# A helical minibinder against the translation inhibitor RaiA

The target is the ribosome-associated translation inhibitor RaiA from Alphaproteobacteria: MTIPLEIHFHGLEKSDAVENRIREKFAKLERHFDRMSHCRVVVEAPHRSPQKPKVFQVKIEISVPGRQALVITQEREGTKANEDLSLAIRDAFEAAQRHVDAMAEKLSSRVKSERGRRRPKPDTQADL

The starting design is a 79-residue minibinder: SEEDDLETFLTLLLIAYQLFGGDPDALEAFMSGGDAPAVEEFNSPRSRRFFRRMARRNPRARRIFRRLVRAMRAARAAQ

Predicted structure:
């Protein structure tokens, strides 16, 4: 049975090439894990603020029955929309290593904080 | 290809982490070919064979998996 895959584009035009790439990546996951009830991929255009870098965001949400959804978010700073979007899609599916690394670091940081019971003095000189 | 297999493995590892409830012993038992009855979703021969192949034949996959399990165990011990 084919697992439902939703692909959404926010703030940019749909691309058949990008959709096909996402479907190819999803098919590889489905080949090895067929207990997903739903998968949703959202591709978002860069922030429109002139003071922030252009960042494409790709969000992958994988649902398994009776469990919390897994959400993977990847951002890519872009200089050319079409080229950077293709790289952002690739990066989102390659980002699992960075997500695992970030998770391991977050877990390790929690352990250090609890053992040391010391907080670094943050710079709280926020201008009001 | 090897890069595509690594991407698939790492994505499935994140799913497995969620499904095993962050339990490093259950996750490692599954990767070693043991039973993981709390997570029937990965109990198919196809899934188990893929995970074993990656753990045996891909040093990067093995290293990343072990880093995650080590961090999970350290966090559990701190509770």
């Amino acid at each position: 049975m084919t697992i439902p895959l939703e692909i959404h584009f926010h703030g940019l035009e749909k691309s058949d090439a990008v959709e096909n790439r996402i479907r190819e990546k999803f098919a590889k996951l489905e080949r090895h894990f067929d207990r997903m009830s739903h998968c949703r991929v959202v591709v978002e255009a860069p922030h429109r603020s002139p003071q922030k870098p252009k960042v494409f965001q790709v969000k992958i949400e994988i649902s398994v029955p009776g469990r919390q959804a897994l959400v993977i978010t990847q951002e890519r700073e872009g200089t050319k929309a079409n080229e950077d979007l293709s790289l952002a899609i690739r990066d989102a599916f390659e980002a699992a290593q960075r997500h695992v690394d970030a998770m391991a670091e977050k877990l390790s940081s929690r352990v250090k904080s609890e053992r040391g019971r010391r907080r670094p003095k943050p710079d709280t000189q926020a201008d009001l | 290809s090897e890069e595509d297999d690594l991407e698939t493995f790492l994505t499935l590892l994140l799913i497995a982490y969620q499904l095993f409830g962050g339990d490093p012993d259950a996750l490692e038992a599954f990767m070693s070919g043991g039973d993981a009855p709390a997570v029937e979703e990965f109990n198919s021969p196809r899934s188990r064979r893929f995970f074993r192949r990656m753990a045996r034949r891909n040093p990067r996959a093995r290293r990343i998996f072990r880093r995650l399990v080590r961090a999970m165990r350290a966090a559990r011990a701190a509770q």

The binder's first helix lies across a hydrophobic patch that includes target L29, F33, I62, L70 and A96. A loop and the third helix sit beside target H32 and F33, while the fourth helix follows the target helix from Q97 to V111.

Nothing here has been assayed: the structures and all effects on binding are model predictions. Each mutant is built on the best design so far, called the reference, and compared with it. Substitutions are always in the binder.

## The fourth helix and the start of the first

The first mutant combines R67Q and A75G in the fourth helix, where R67 forms a salt bridge with target D101 and A75 rests against target L107. Applied to this binder, the pair is predicted to be detrimental to binding. No reliable bound structure emerges. Glutamine gives up the charge, and glycine removes a methyl group and tends to loosen helices, so either could be responsible.

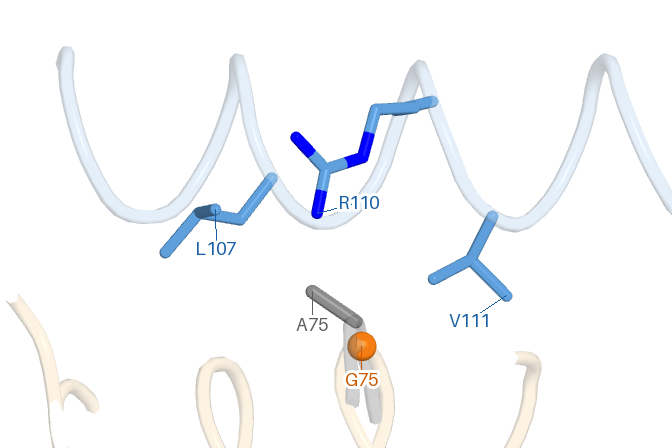
A75G near target L107, R110 and V111, with the mutant laid onto the reference pose, the old side chain gray, the new one orange and target residues blue. In every panel, a dashed line is a polar contact in that particular model; the text counts only contacts that most of the models share.

Next come E7R and R60N. In the first helix, E7 pairs with target K25 and touches target F93 and the like-charged E94; in the fourth, R60 hydrogen-bonds to target Q97. With these substitutions, predicted binding weakens. The mutant cannot be placed with confidence. Arginine may repel target K25, or the shorter asparagine may fall short of Q97.

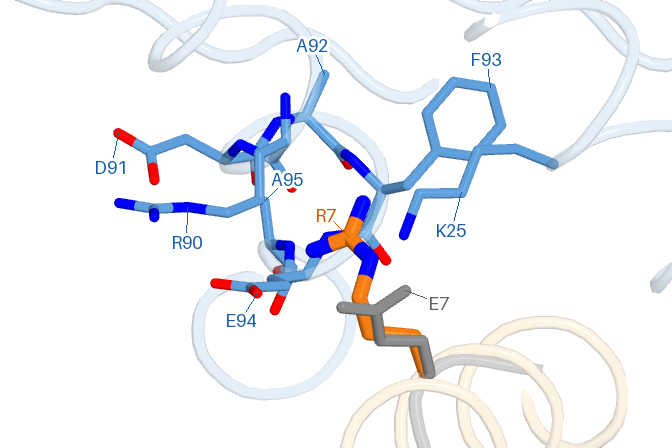
E7R near target K25, F93 and E94, with the mutant laid onto the reference pose.

E7L replaces the same salt-bridging glutamate, together with F42V in the loop, where F42 leans on target F33. This combination is likely a setback. The pose is again uncertain. Leucine cannot pair with a lysine, and valine has less reach than phenylalanine, but their effects cannot be separated.

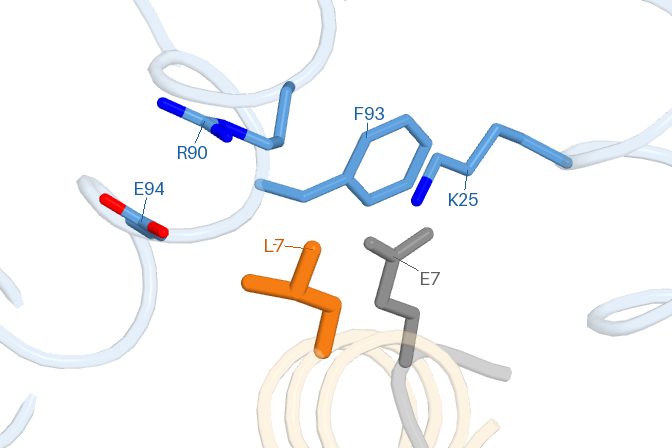
E7L with target K25, R90, F93 and E94.

## The loop, the third helix and the flank of the first

F42M changes the loop residue against target F33, while S47T changes a third-helix serine that hydrogen-bonds to the backbone of target H32. For this mutant, we'd expect binding to be stronger than the reference's, and it becomes the new reference. M42 still touches target F33, and T47 keeps the hydrogen bond. Flexible methionine or threonine's extra methyl may fit more snugly, though the unchanged contacts do not explain the gain.

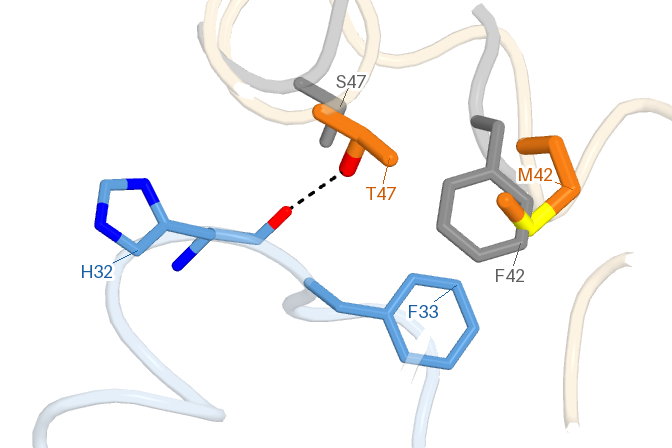
F42M and S47T beside target H32 and F33.

L13E puts an acid in the first helix, replacing a leucine with no consistent target contact. The substitution is predicted to be strongly detrimental to binding. No dependable pose remains. The leucine may support the binder's own fold, or lie too close to the hydrophobic interface for a charge to be tolerated.

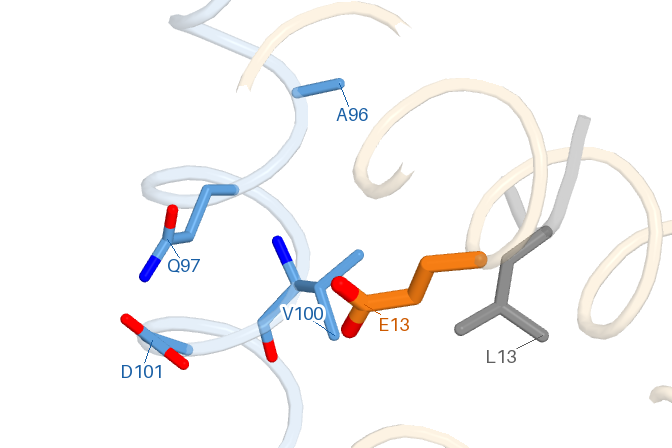
L13E near target A96, Q97, V100 and D101, with the mutant laid onto the reference pose.

R46E reverses the charge of a third-helix residue that lies against target H32. With R46E, modelled binding weakens. The binder's placement becomes uncertain. R46 forms a salt bridge with target D34 in the starting design, which suggests that a long, positive side chain suits this spot.

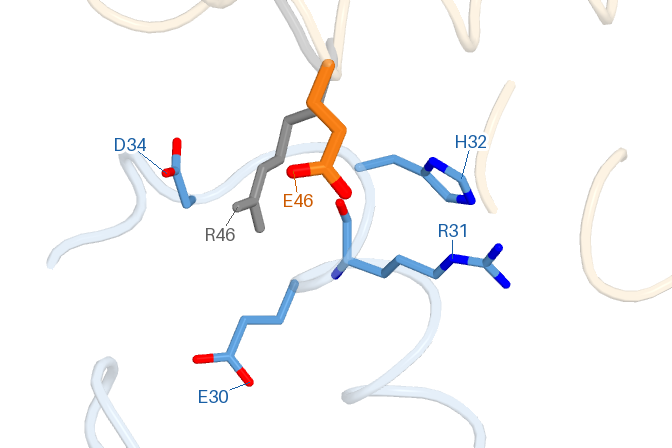
R46E near target E30, R31, H32 and D34, with the mutant laid onto the reference pose.

## Polar residues at the rim

Q18E changes a first-helix glutamine that only grazes the target stretch from R67 to L70. It is likely a wash, and the reference stays. E18 makes no lasting contact, but there seems to be little to lose at this position in the current reference.

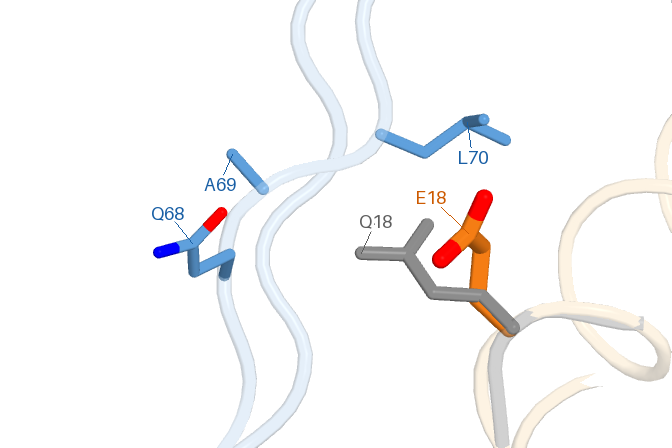
Q18E beside target Q68, A69 and L70.

R67Y replaces the fourth-helix arginine that pairs with target D101 and touches target A104. We'd expect this mutant to bind on par with the reference, so it is not kept. The pose shifts: Y67 hydrogen-bonds to target Q97, binder S44 gains a hydrogen bond to target D34, and binder A71 leaves target A104. The new interactions may offset the lost ones, so the salt bridge appears replaceable.

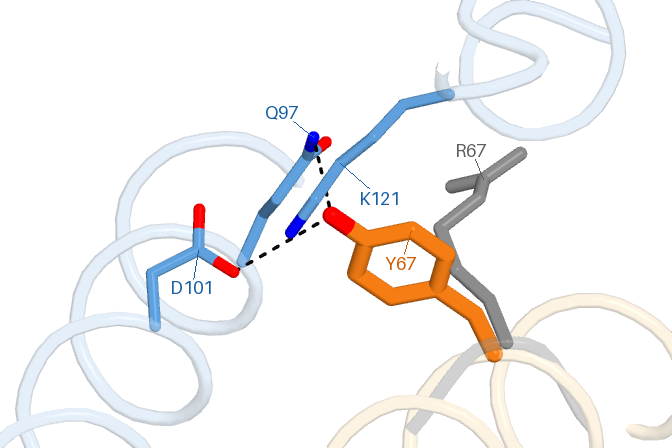
R67Y with target Q97, D101 and K121, the old binder laid onto the new pose.

## The inner face of the first helix

I15F enlarges a side chain nestled against target F33, I62 and L70. Applied to this binder, it is predicted to be detrimental to binding. F15 touches the same residues, so the contacts alone give no explanation. A flat, rigid ring may fit this space less well than branched isoleucine.

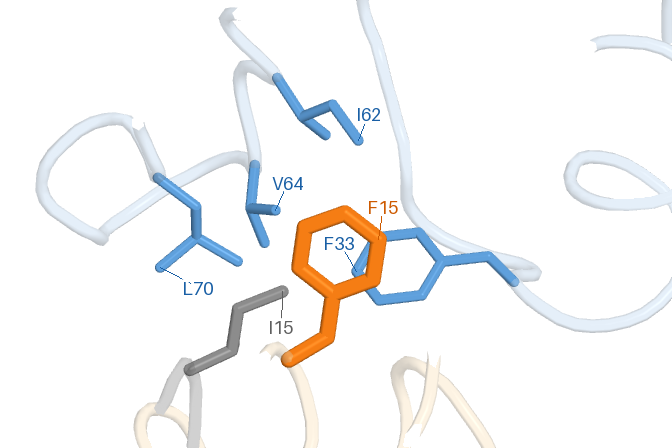
I15F among target F33, I62, V64 and L70.

T8V exchanges a hydroxyl for a methyl on a residue that touches target L29. With T8V, predicted binding improves, and the substitution joins the reference. V8 now meets target K28 and H32 as well as L29. Valine has nearly the shape of threonine, and probably benefits from covering this surface without burying a polar group.

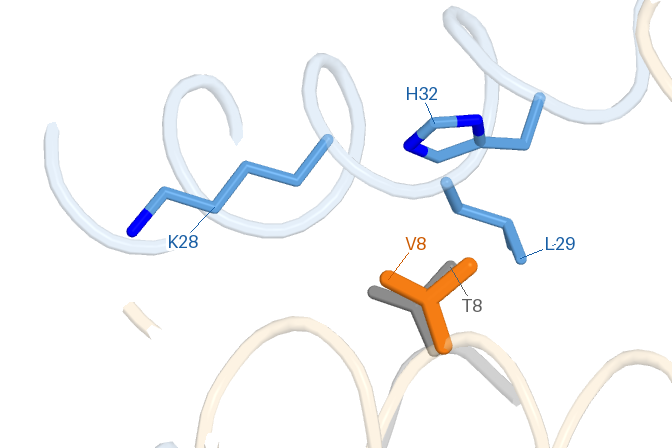
T8V with target K28, L29 and H32.

E7A and L19Q alter opposite ends of the helix. E7 pairs with target K25 and sits against target E94, while L19 touches target V64 and R67 and hydrogen-bonds to the latter through its backbone. Together they are likely a major setback. No trustworthy pose is found. Losing the salt bridge or making a hydrophobic contact polar could each be costly. Every replacement of E7 fares badly, but always alongside another substitution.

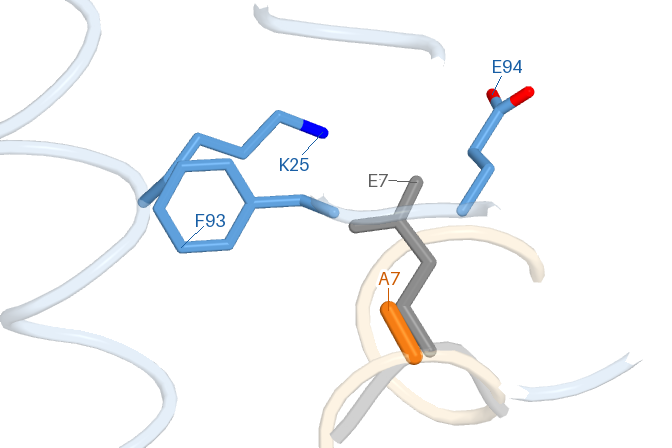
E7A near target K25, F93 and E94, with the mutant laid onto the reference pose.

T11W puts a large aromatic residue in place of a threonine that touches only target L29. For the T11W mutant, we'd expect binding to be far stronger than the reference's, and it is carried forward. W11 contacts target L29, I60, I62, L70, I72, F93 and A96, and hydrogen-bonds to the backbone of F93. The indole appears to fill a hydrophobic pocket that threonine leaves mostly empty, while satisfying its own NH group.

Other contacts adjust. Binder L12 leaves target L29, binder I15 leaves target L70, and binder E40 loses a backbone hydrogen bond to target R35, while binder L68 gains target A104.

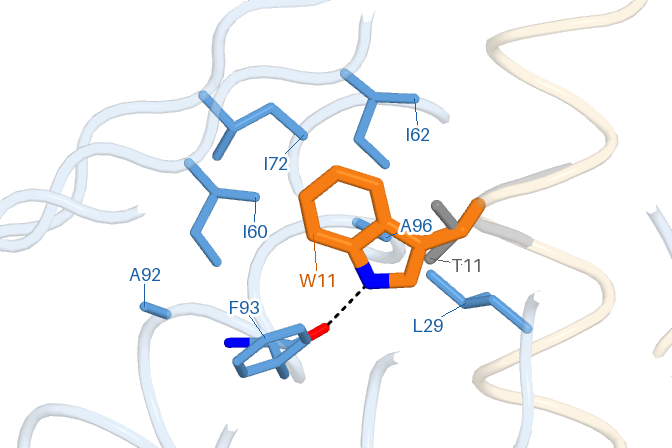
T11W among target L29, I60, I62, I72, A92, F93 and A96.

## Positions 18, 15 and 10 of the first helix

Q18N shortens a glutamine that, in the current reference, hydrogen-bonds to the backbone of target Q68. The substitution is predicted to be detrimental to binding. N18 has no stable contact, although binder R46 gains a salt bridge with target D34. Asparagine is probably too short for the hydrogen bond and is less suited to a helix. Q18E, by contrast, preserves the length and is tested in a reference lacking that bond.

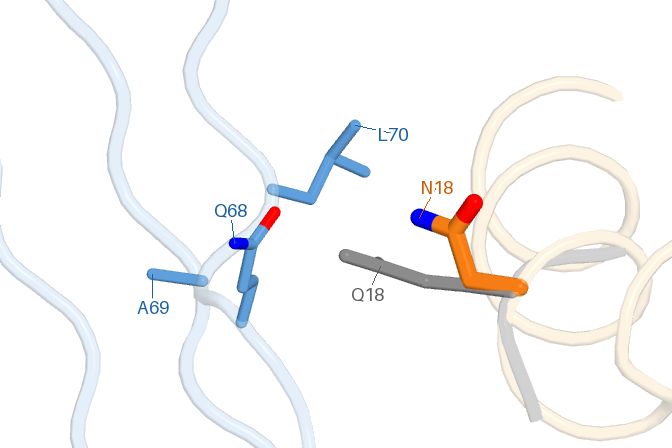
Q18N beside target Q68, A69 and L70.

I15T puts a smaller, polar residue where isoleucine now touches target F33 and I62. With I15T, computed binding weakens sharply. T15 retains only target F33. The binder's loop gains hydrogen bonds to target D34 and R35, but packing is lost between binder E41 and target R35, binder M42 and target F33, and binder A78 and target V111. Surface hydrogen bonds seem a poor exchange for a well-filled hydrophobic site.

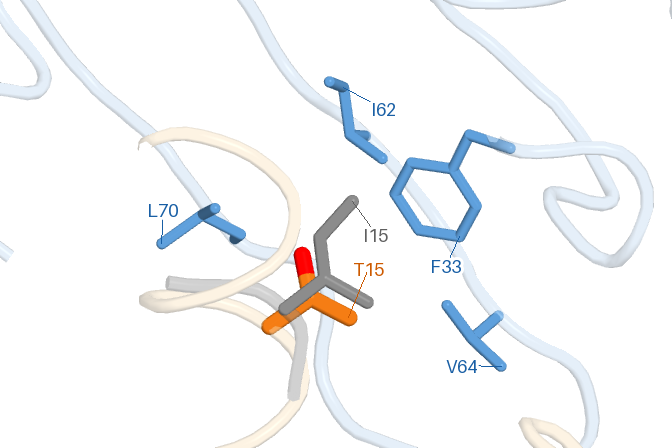
I15T among target F33, I62, V64 and L70.

I15Y replaces the same isoleucine against target F33 and I62, and R46N replaces the third-helix arginine against target H32. The pair is likely a setback. Y15 adds contacts with target S63, V64 and L70 and hydrogen-bonds to the backbones of target V64 and Q68, while N46 only brushes the target.

Binder Q18, E40 and S44 gain hydrogen bonds, but binder W11 loses target I62, and the packing on target R35 and V111 is again lost. Tyrosine may crowd the tryptophan, although R46N could also account for the result. More contacts need not mean a better fit.

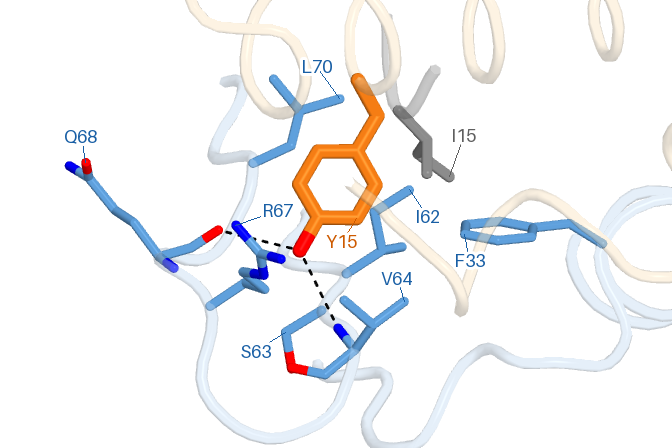
I15Y with target F33, I62, S63, V64, R67, Q68 and L70.

L10V trims a leucine that lies against target A96 and Q97. We'd expect this mutant to bind on par with the reference, which is retained. V10 keeps only target A96. Binder I64 picks up target Q97 and binder Q18 gains a backbone hydrogen bond to target R67, while binder L68 loses target A104. These small exchanges may cancel out.

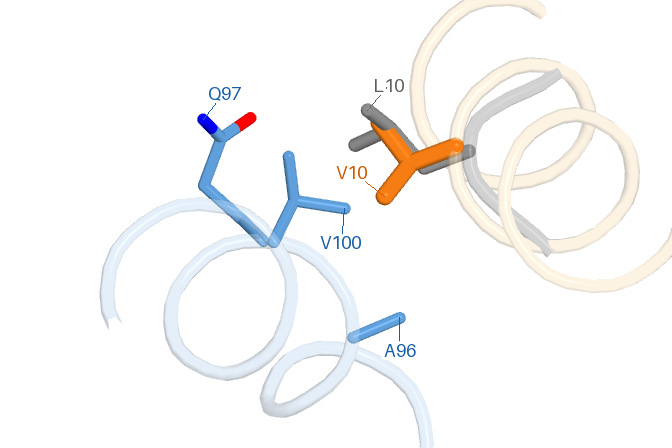
L10V with target A96, Q97 and V100.

## The complete interface

The best design carries T8V, T11W, F42M and S47T. It has a confidently modelled interface and is predicted to bind far better than the starting design.

Its sequence is: SEEDDLEVFLWLLLIAYQLFGGDPDALEAFMSGGDAPAVEEMNSPRTRRFFRRMARRNPRARRIFRRLVRAMRAARAAQ

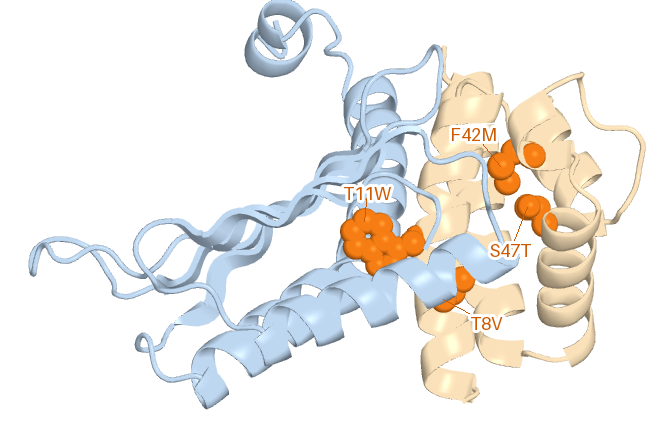
The final complex, with the target pale blue, the binder pale orange and the side chains that differ from the start shown as orange spheres.

The predictions favor a binder whose first helix fills the target's hydrophobic patch with closely fitting side chains. Position 11 suits tryptophan, which reaches target I60, I62, I72 and F93 and supplies a backbone hydrogen bond. Position 8 prefers valine to threonine against target L29. Position 15 does best with isoleucine against target F33 and I62, and disfavors both a small polar residue and an aromatic ring.

Around that core, the predictions favor glutamine at 18 to reach the backbone of target Q68, arginine at 46 beside target H32, and methionine at 42 together with threonine at 47. Keeping E7 opposite target K25 and L19 against target V64 looks prudent, although neither is tested alone. Position 10 tolerates valine, and position 67 tolerates tyrosine.

The modelled results argue against acids at 13 or 46, against shortening residue 18, and against trading hydrophobic fit for extra hydrogen bonds at the rim.